Side-chain swaps in an antibody against ribosome-binding factor A

The target was ribosome-binding factor A from Akkermansiaceae: MSARRLDKVNELMRREISSVIQKEFDWHGTIISVLEVSITEDLKEGKVWIGIVGAMPPAQVIEKLNKNRGLIQSIVSKRVVLRCTPRLNFLYDDSARRGVDLVNLIDDIDKNLPKAPPAPEGEEDIFR

The starting antibody Fv, with each chain numbered sequentially, was: VH: QVQLVQSGAEVKKPGASVKVSCKAFGYTFTDYDIHWVRQAPGQGLEWVGWIDPEDGETNYAQKFQGRVTMTRDTSISTAYMELSRLRSDDTAVYYCARMTIMDGALDIWGQGTMVTVSS VL: DIQMTQSPSSVSASVGDRVTIACRASESISTSLNWYQQRPGKAPQLLIYAASNLQSGVPSRFSGSGSGTDFTLTINSLQPEDFATYYCQQSKSDTLTFGGGTKLEIK

Predicted complex (target, then binder):
């Protein structure tokens, strides 16, 4: 798969995962952002970097997302037709909290992802 | 249903230009690259280039650099390919096709547009 | 550009035969290889994507295999509608290239 097409897969997944997270869950005023998605070229695995700003502890948010991985993957797979559904691993990126300013270096070469920072998506329909 | 519908056949003289249209139906036009592929009579498939309808980015085969321009109008879900300074060996059927995001496969093809270049 | 070499350029076969068509890339393309069928006077149609996956609606007598540089399309038990030209195409690069085609003719 070309690097450009993998970037398109990642951005499409970021958009759809963001929609599911916002629509299917109540975060009680805590702001949850999908910052980046990194899908492996074989489509078996994906990392989802989450920014969290608010009262809910980051570990609790990440645990809830990973616990509900199956639901999120099921809904996303109906919107994004891929050869297989990647196993999503939700990870906290505290640079979103620190790096509201650009000075904090786009994470010191996180070897996983050379990616543009994602933006929060608008509302979209999802399935439970 | 998902389909691509192209403009009708064209007959041109050498040195002229041709602009072929490709209208998308039944899917989100801006999510998928549109590729242009031509086929001269009795010959194989030849890639001309692609356009990303989201931002208008293009990539052209080296053979066509400087003679081809690909554009789109997202308001009517339509892609265009313009080929200038036509010569007789540009006579071909020109196809547009949608590329799948992950596999780079051309899963939906237009019906083709015959472009004939003759003196 | 990644060169795609397809062989044979033509093959003559009978209904019920098993036919294998080869495609070789000038460099490794992993599994980024797609196969198309083109019937006379028609646009090409996707048969197989990512080397071995059948497109929806394609009969199970078609199969693809390979990775790296060497790929094959196999048609088991040829049917009359299978007499067509077949193309491979690589999608590893953003600049697509096609094989030269294999014309499958009735014997």
């Amino acid at each position: 798969m070309s690097a450009r097409r993998l970037d398109k897969v990642n951005e499409l997944m970021r958009r759809e995962i963001s929609s599911v997270i916002q629509k299917e869950f109540d975060w009680h005023g805590t702001i949850i952002s999908v910052l980046e998605v990194s899908i492996t070229e074989d489509l078996k695995e994906g990392k989802v970097w989450i920014g969290i700003v608010g009262a809910m502890p980051p570990a609790q948010v990440i645990e809830k997302l990973n616990k509900n991985r199956g639901l999120i993957q099921s809904i996303v797979s109906k919107r994004v037709v891929l050869r297989c559904t990647p196993r999503l691993n939700f990870l906290y990126d505290d640079s979103a909290r620190r790096g509201v300013d650009l000075v904090n270096l786009i994470d010191d070469i996180d070897k996983n992802l050379p990616k543009a920072p994602p933006a929060p998506e608008g509302e979209e329909d999802i399935f439970r | 249903q998902v389909q691509l519908v192209q403009s009708g056949a064209e007959v041109k003289k050498p040195g002229a230009s041709v602009k072929v249209s490709c209208k998308a139906f039944g899917y989100t036009f801006t999510d998928y690259d549109i590729h242009w592929v031509r086929q001269a009579p009795g010959q194989g498939l030849e890639w001309v280039g692609w356009i990303d309808p989201e931002d208008g980015e293009t990539n052209y085969a080296q053979k066509f650099q400087g003679r081809v321009t690909m554009t789109r109008d997202t308001s009517i879900s339509t892609a265009y390919m313009e080929l200038s300074r036509l010569r007789s060996d540009d006579t071909a059927v020109y196809y547009c096709a949608r590329m799948t995001i992950m596999d780079g496969a051309l899963d939906i093809w237009g019906q083709g547009t015959m472009v004939t270049v003759s003196s | 550009d990644i060169q795609m070499t397809q062989s044979p350029s033509s093959v003559s076969a009978s209904v019920g035969d098993r036919v294998t068509i080869a495609c070789r890339a000038s460099e490794s393309i992993s599994t980024s290889l797609n196969w198309y069928q083109q019937r006379p006077g028609k646009a090409p149609q996707l048969l197989i994507y990512a080397a071995s996956n059948l497109q929806s609606g394609v009969p199970s007598r078609f199969s693809g295999s390979g990775s790296g540089t060497d790929f094959t399309l196999t048609i088991n038990s040829l049917q009359p509608e299978d007499f067509a030209t077949y193309y491979c195409q690589q999608s590893k690069s953003d600049t697509l290239t096609f094989g030269g085609g294999t014309k499958l003719e009735i014997k």

Every gain, loss and tie described here, like every structure, was computed rather than measured.

In round one, grafting H:D52→R (heavy chain) and L:S91→R (light chain) onto the starting design greatly loosened its predicted grip. H:D52 had formed salt bridges with target R4 and K8, and L:S91 had made a backbone hydrogen bond to target R5. The variant could not be placed reliably, so its contacts are unknown. Two arginines facing this positive stretch of helix would probably be repelled, though neither was tested alone. The starting design remained the parent, the best design so far.

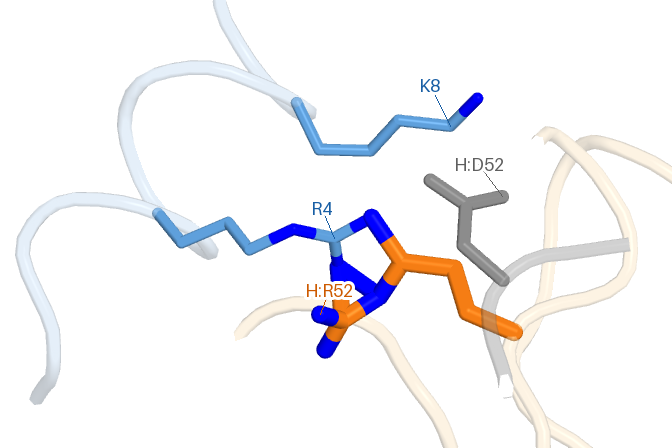
H:D52→R beside target R4 and K8, with the old side chain in gray, the new one in orange and target residues in blue. Each close-up shows one of several predicted models, with close polar atoms joined by dashes; the description keeps to bonds found in a majority of the models.

When round two introduced L:N53→Y and L:K92→F, predicted binding stayed about the same. The tyrosine rested against target R83, as the asparagine had. The lysine had only grazed target S2, and the phenylalanine only grazed M1 and S2. Neither ring seemed to find much new surface to cover, and the pair was dropped.

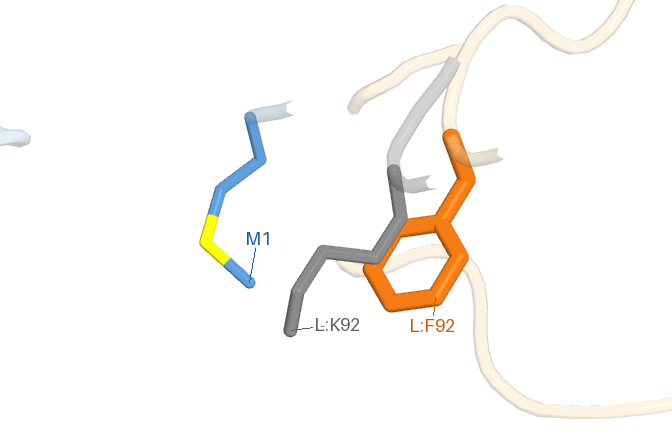
L:K92→F with target M1.

Carrying H:E54→D in round three, the binder was expected to bind like the parent. The swap kept the negative charge and shortened the side chain by one carbon. Neither version held a lasting contact with the target, which may explain the tie. The glutamate stayed.

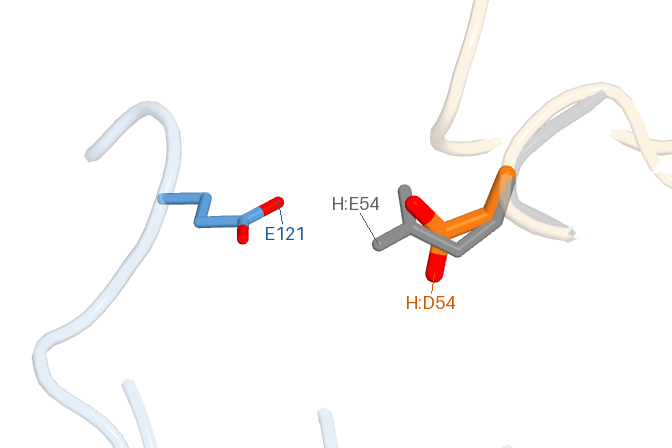
H:E54→D with target E121, the old binder overlaid on the new pose.

Relative to the parent, round four's H:D33→N and L:D94→A were predicted to bind far worse. H:D33 had formed salt bridges with target R4 and K8, while L:D94 had hydrogen-bonded to target S2. No trustworthy arrangement of the new complex emerged. Asparagine keeps roughly the shape of aspartate without its charge, and alanine keeps neither, so the pair plausibly weakened attraction to the basic helix. Both were discarded.

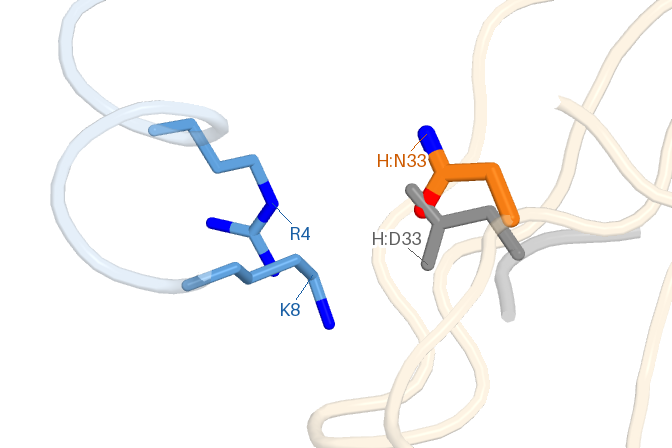
H:D33→N with target R4 and K8.

In round five, grafting H:M102→D onto the parent greatly improved its modelled grip. The methionine, in the CDR-H3 loop, had lain against target M1, L43, L82 and R83. The aspartate still touched L43 and L82, and it added a hydrogen bond to the backbone of R83. Loops often leave backbone NH groups exposed, and a short carboxylate is a good partner for them.

The neighbours adjusted too. H:D33 gained a salt bridge with target R5, H:M99 settled against that same arginine, and H:D31 met target L12. Meanwhile, H:I101 lost its contact with target K8, and L:S91 its backbone bond to R5. The benefit may have come from both the new hydrogen bond and this resettling. The variant became the parent.

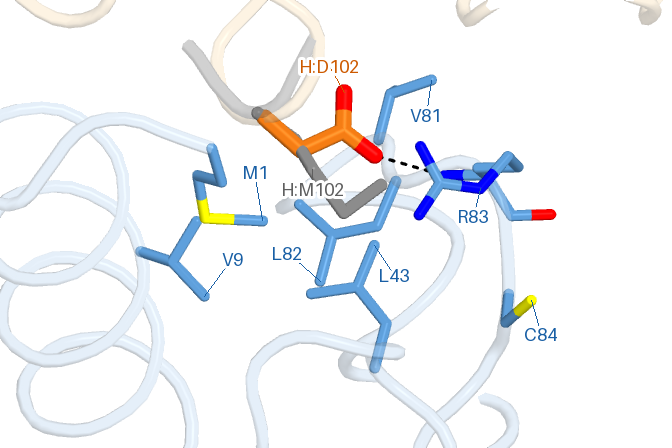
H:M102→D among target residues including M1, L43, L82 and R83.

With H:D102→L introduced in round six, computed binding weakened sharply. Leucine touched target M1, V9, L43 and R83 and made a backbone hydrogen bond to R5, but the bond to the R83 backbone was gone. The neighbouring changes from round five were also reversed. Two hydrophobic residues had now fared far worse than aspartate, suggesting that a well-placed polar group mattered more here than greasy surface. The aspartate was kept.

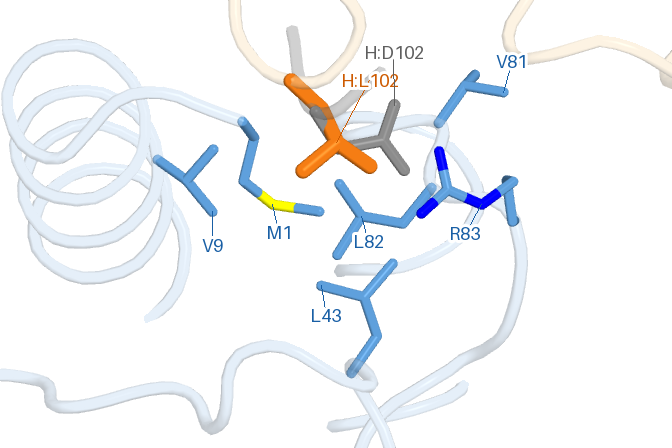
H:D102→L among target residues including M1, V9, L43 and R83.

Carrying H:Y32→A, the round seven binder was predicted to bind worse than the parent. This CDR-H1 tyrosine had only brushed target V81, and alanine made no lasting contact. Elsewhere, H:D33 and H:T100 lost their bonds to target R5, while H:D102 and L:S91 gained backbone bonds to it, and H:I101 traded target L12 for K8. The ring may have helped position the surrounding loops, and it stayed in the design.

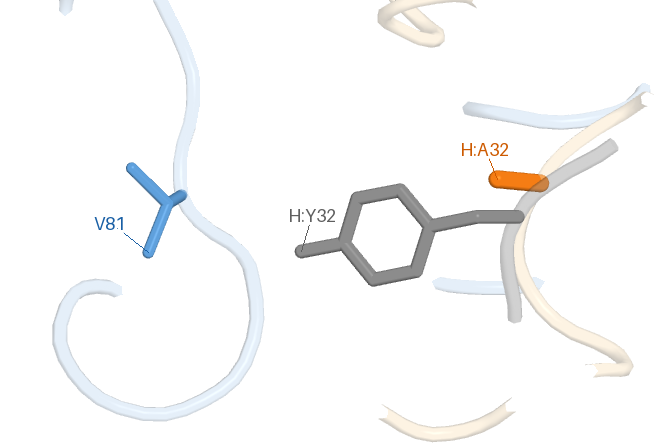
H:Y32→A with target V81.

Relative to the parent, H:D31→N with L:Y49→L gave better predicted binding in round eight. The asparagine kept the contact with target L12 but gave up the salt bridge to R15, which paired with H:E54 instead. In the light-chain framework, leucine only skimmed target R83, where tyrosine had pressed against it. L:N53 picked up contact with R83, and L:D94 lost its hydrogen bond to target S2. These exchanges do not clearly explain the gain, and neither swap can take the credit alone. Both were carried into the new parent.

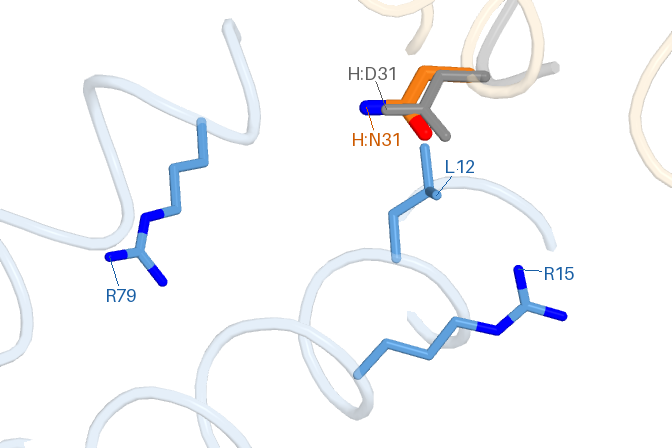
H:D31→N with target L12, R15 and R79.

Grafting H:D103→N onto that parent in round nine greatly loosened its computed grip. The CDR-H3 aspartate had lain against target R83 and formed a salt bridge with it, whereas asparagine hardly reached it. Because the two side chains are nearly the same size, this single swap pointed to the negative charge as the important feature. It was not kept.

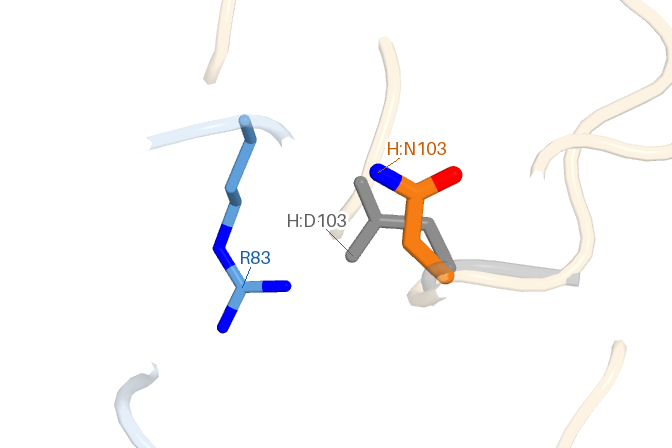
H:D103→N with target R83.

When H:G104→R went into the binder in round ten, predicted binding fell steeply. The CDR-H3 glycine had sat just within reach of target R5, and the variant could not be positioned with confidence. Arginine may have crowded the site, repelled R5 or disturbed a loop shape that relied on glycine's flexibility. The parent was unchanged.

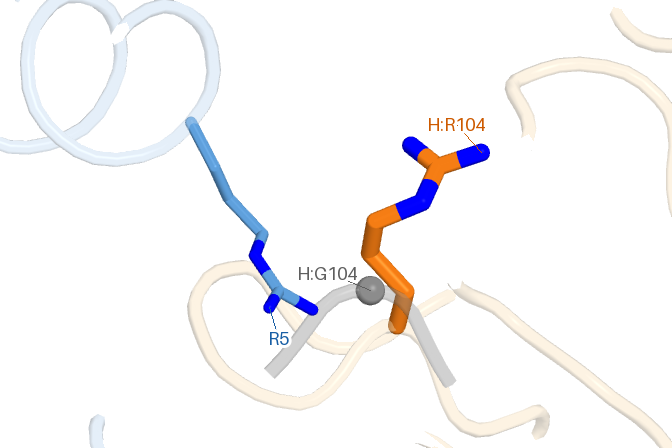
H:G104→R with target R5.

Carrying L:D94→S in round eleven, the binder was modelled to bind much like the parent. By now this CDR-L3 aspartate was resting against target R4. Serine made only glancing contact there, while H:E57 gained a salt bridge to R4, perhaps making up the difference. An acid at L:94 thus seemed dispensable, but the swap offered no advantage and was left behind.

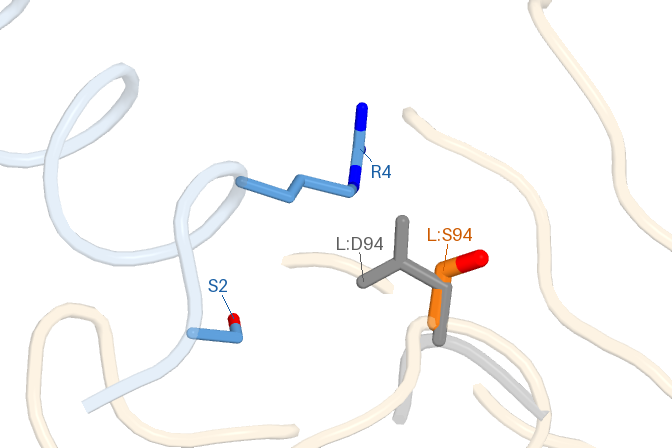
L:D94→S with target S2 and R4.

Relative to the parent, round twelve's H:N31→S and H:I101→D were expected to bind far worse. The isoleucine had nestled among target K8, V9, L12 and L82 and made a backbone hydrogen bond to R5. Aspartate only grazed R5, K8, V9 and L12, and the serine at H:31 lost hold of L12, although L:D94 regained its bond to target S2. Putting a charge against a largely hydrophobic patch was a likely cost, even on so basic a site, but the serine's share could not be separated. Neither swap was retained.

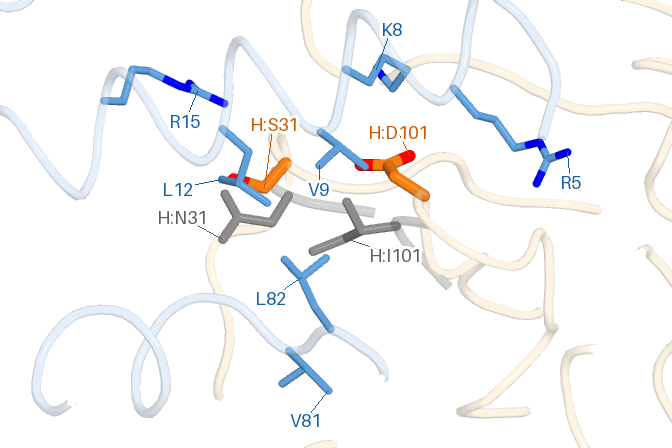
H:I101→D and H:N31→S among target residues including K8, V9, L12 and L82.

In round thirteen, grafting H:D102→M and L:N53→D onto the parent left its predicted grip much looser. L:D53 formed a salt bridge with target R83, a sensible pairing. The methionine touched target M1, V9, E41 and L43 and made a backbone bond to R5, but it lacked the hydrogen bond to the R83 backbone. H:D33, H:M99 and H:T100 also lost their interactions with R5. Given round five, methionine was the likelier cause, and the value of L:N53→D alone remained unknown. The pair was set aside.

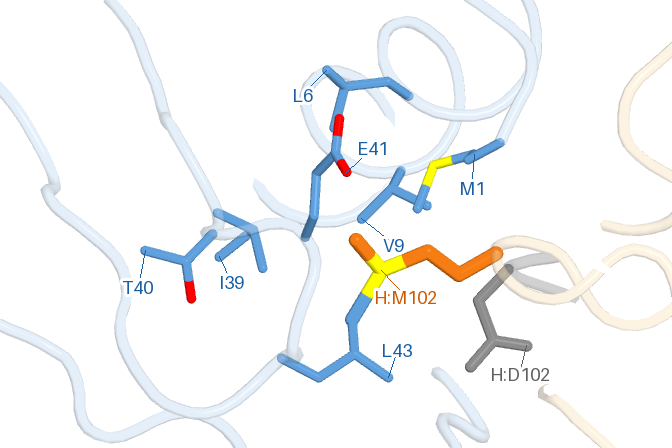
H:D102→M among target residues including M1, V9, E41 and L43.

When round fourteen introduced H:N31→D and H:D102→M, modelled binding weakened greatly. H:D31 recovered its salt bridge with target R15 as H:E54 lost its own, but it also sat near the like charge of target E16. The methionine again favored target M1, V9 and L43 over the R83 backbone, and H:D33 and H:M99 again let go of R5. New contacts from H:Y32 to target V81 and from H:E57 to R4 apparently did not compensate. Either swap could have contributed, and the parent stood.

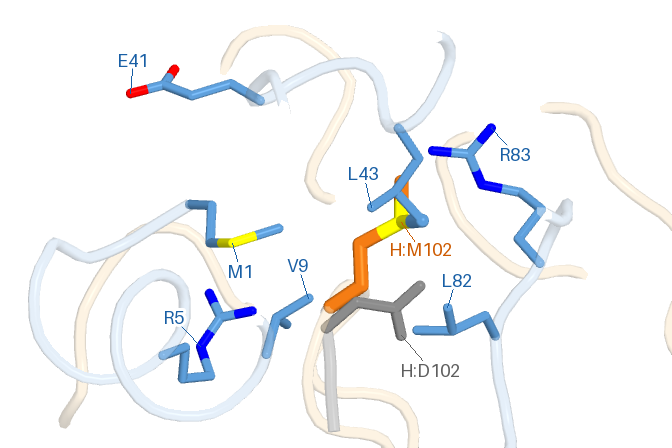
H:D102→M among target residues including M1, R5, V9, L43 and R83.

Carrying H:G104→E in round fifteen, the binder was predicted to bind far worse than the parent. Glutamate formed a salt bridge with target R83, but the binder shifted on the target. H:T30 and H:E54 gained bonds to target K8 and H:T100 met V81, while H:D33 and H:W50 lost their hold on R4, and H:N31 left L12. Since long side chains of both charges had fared badly at H:104, limited room or a need for glycine's flexibility seemed a better explanation than charge alone. The glycine stayed.

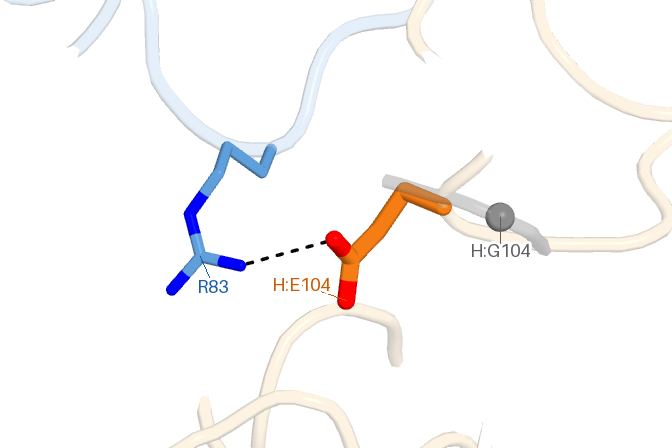
H:G104→E with target R83, the old binder overlaid on the new pose.

The best design overall came from round eight. It carried H:M102→D, H:D31→N and L:Y49→L, had a confidently modelled interface, and was predicted to bind far better than the start.

Its sequence was: VH: QVQLVQSGAEVKKPGASVKVSCKAFGYTFTNYDIHWVRQAPGQGLEWVGWIDPEDGETNYAQKFQGRVTMTRDTSISTAYMELSRLRSDDTAVYYCARMTIDDGALDIWGQGTMVTVSS VL: DIQMTQSPSSVSASVGDRVTIACRASESISTSLNWYQQRPGKAPQLLILAASNLQSGVPSRFSGSGSGTDFTLTINSLQPEDFATYYCQQSKSDTLTFGGGTKLEIK

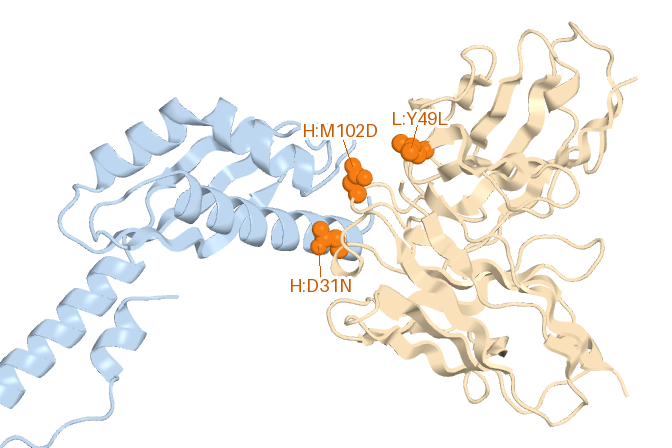
The whole final complex, with the target in pale blue, the binder in pale orange and side chains that differ from the start as orange spheres.

The predictions favored a binder that met this target's basic residues with well-placed acids: H:D33 against R4 and R5, H:D52 against R4 and K8, H:E54 against R15, and H:D103 against R83. The clearest preferences lay in CDR-H3, with aspartate at H:102 bonding to the R83 backbone, a negative charge at H:103 and glycine at H:104. Beside them, hydrophobic H:I101 appeared to suit the patch formed by target V9, L12 and L82. Tyrosine was worth keeping at H:32, and H:N31 and L:L49 were favored as a pair.

The predictions argued against methionine or leucine at H:102 and long side chains at H:104. Less directly, through paired swaps, they also disfavored arginines facing the basic helix, loss of the charge at H:33 and an acid at H:101. Negative charge seemed to help where it found a specific partner while leaving the hydrophobic contacts and the overall fit intact.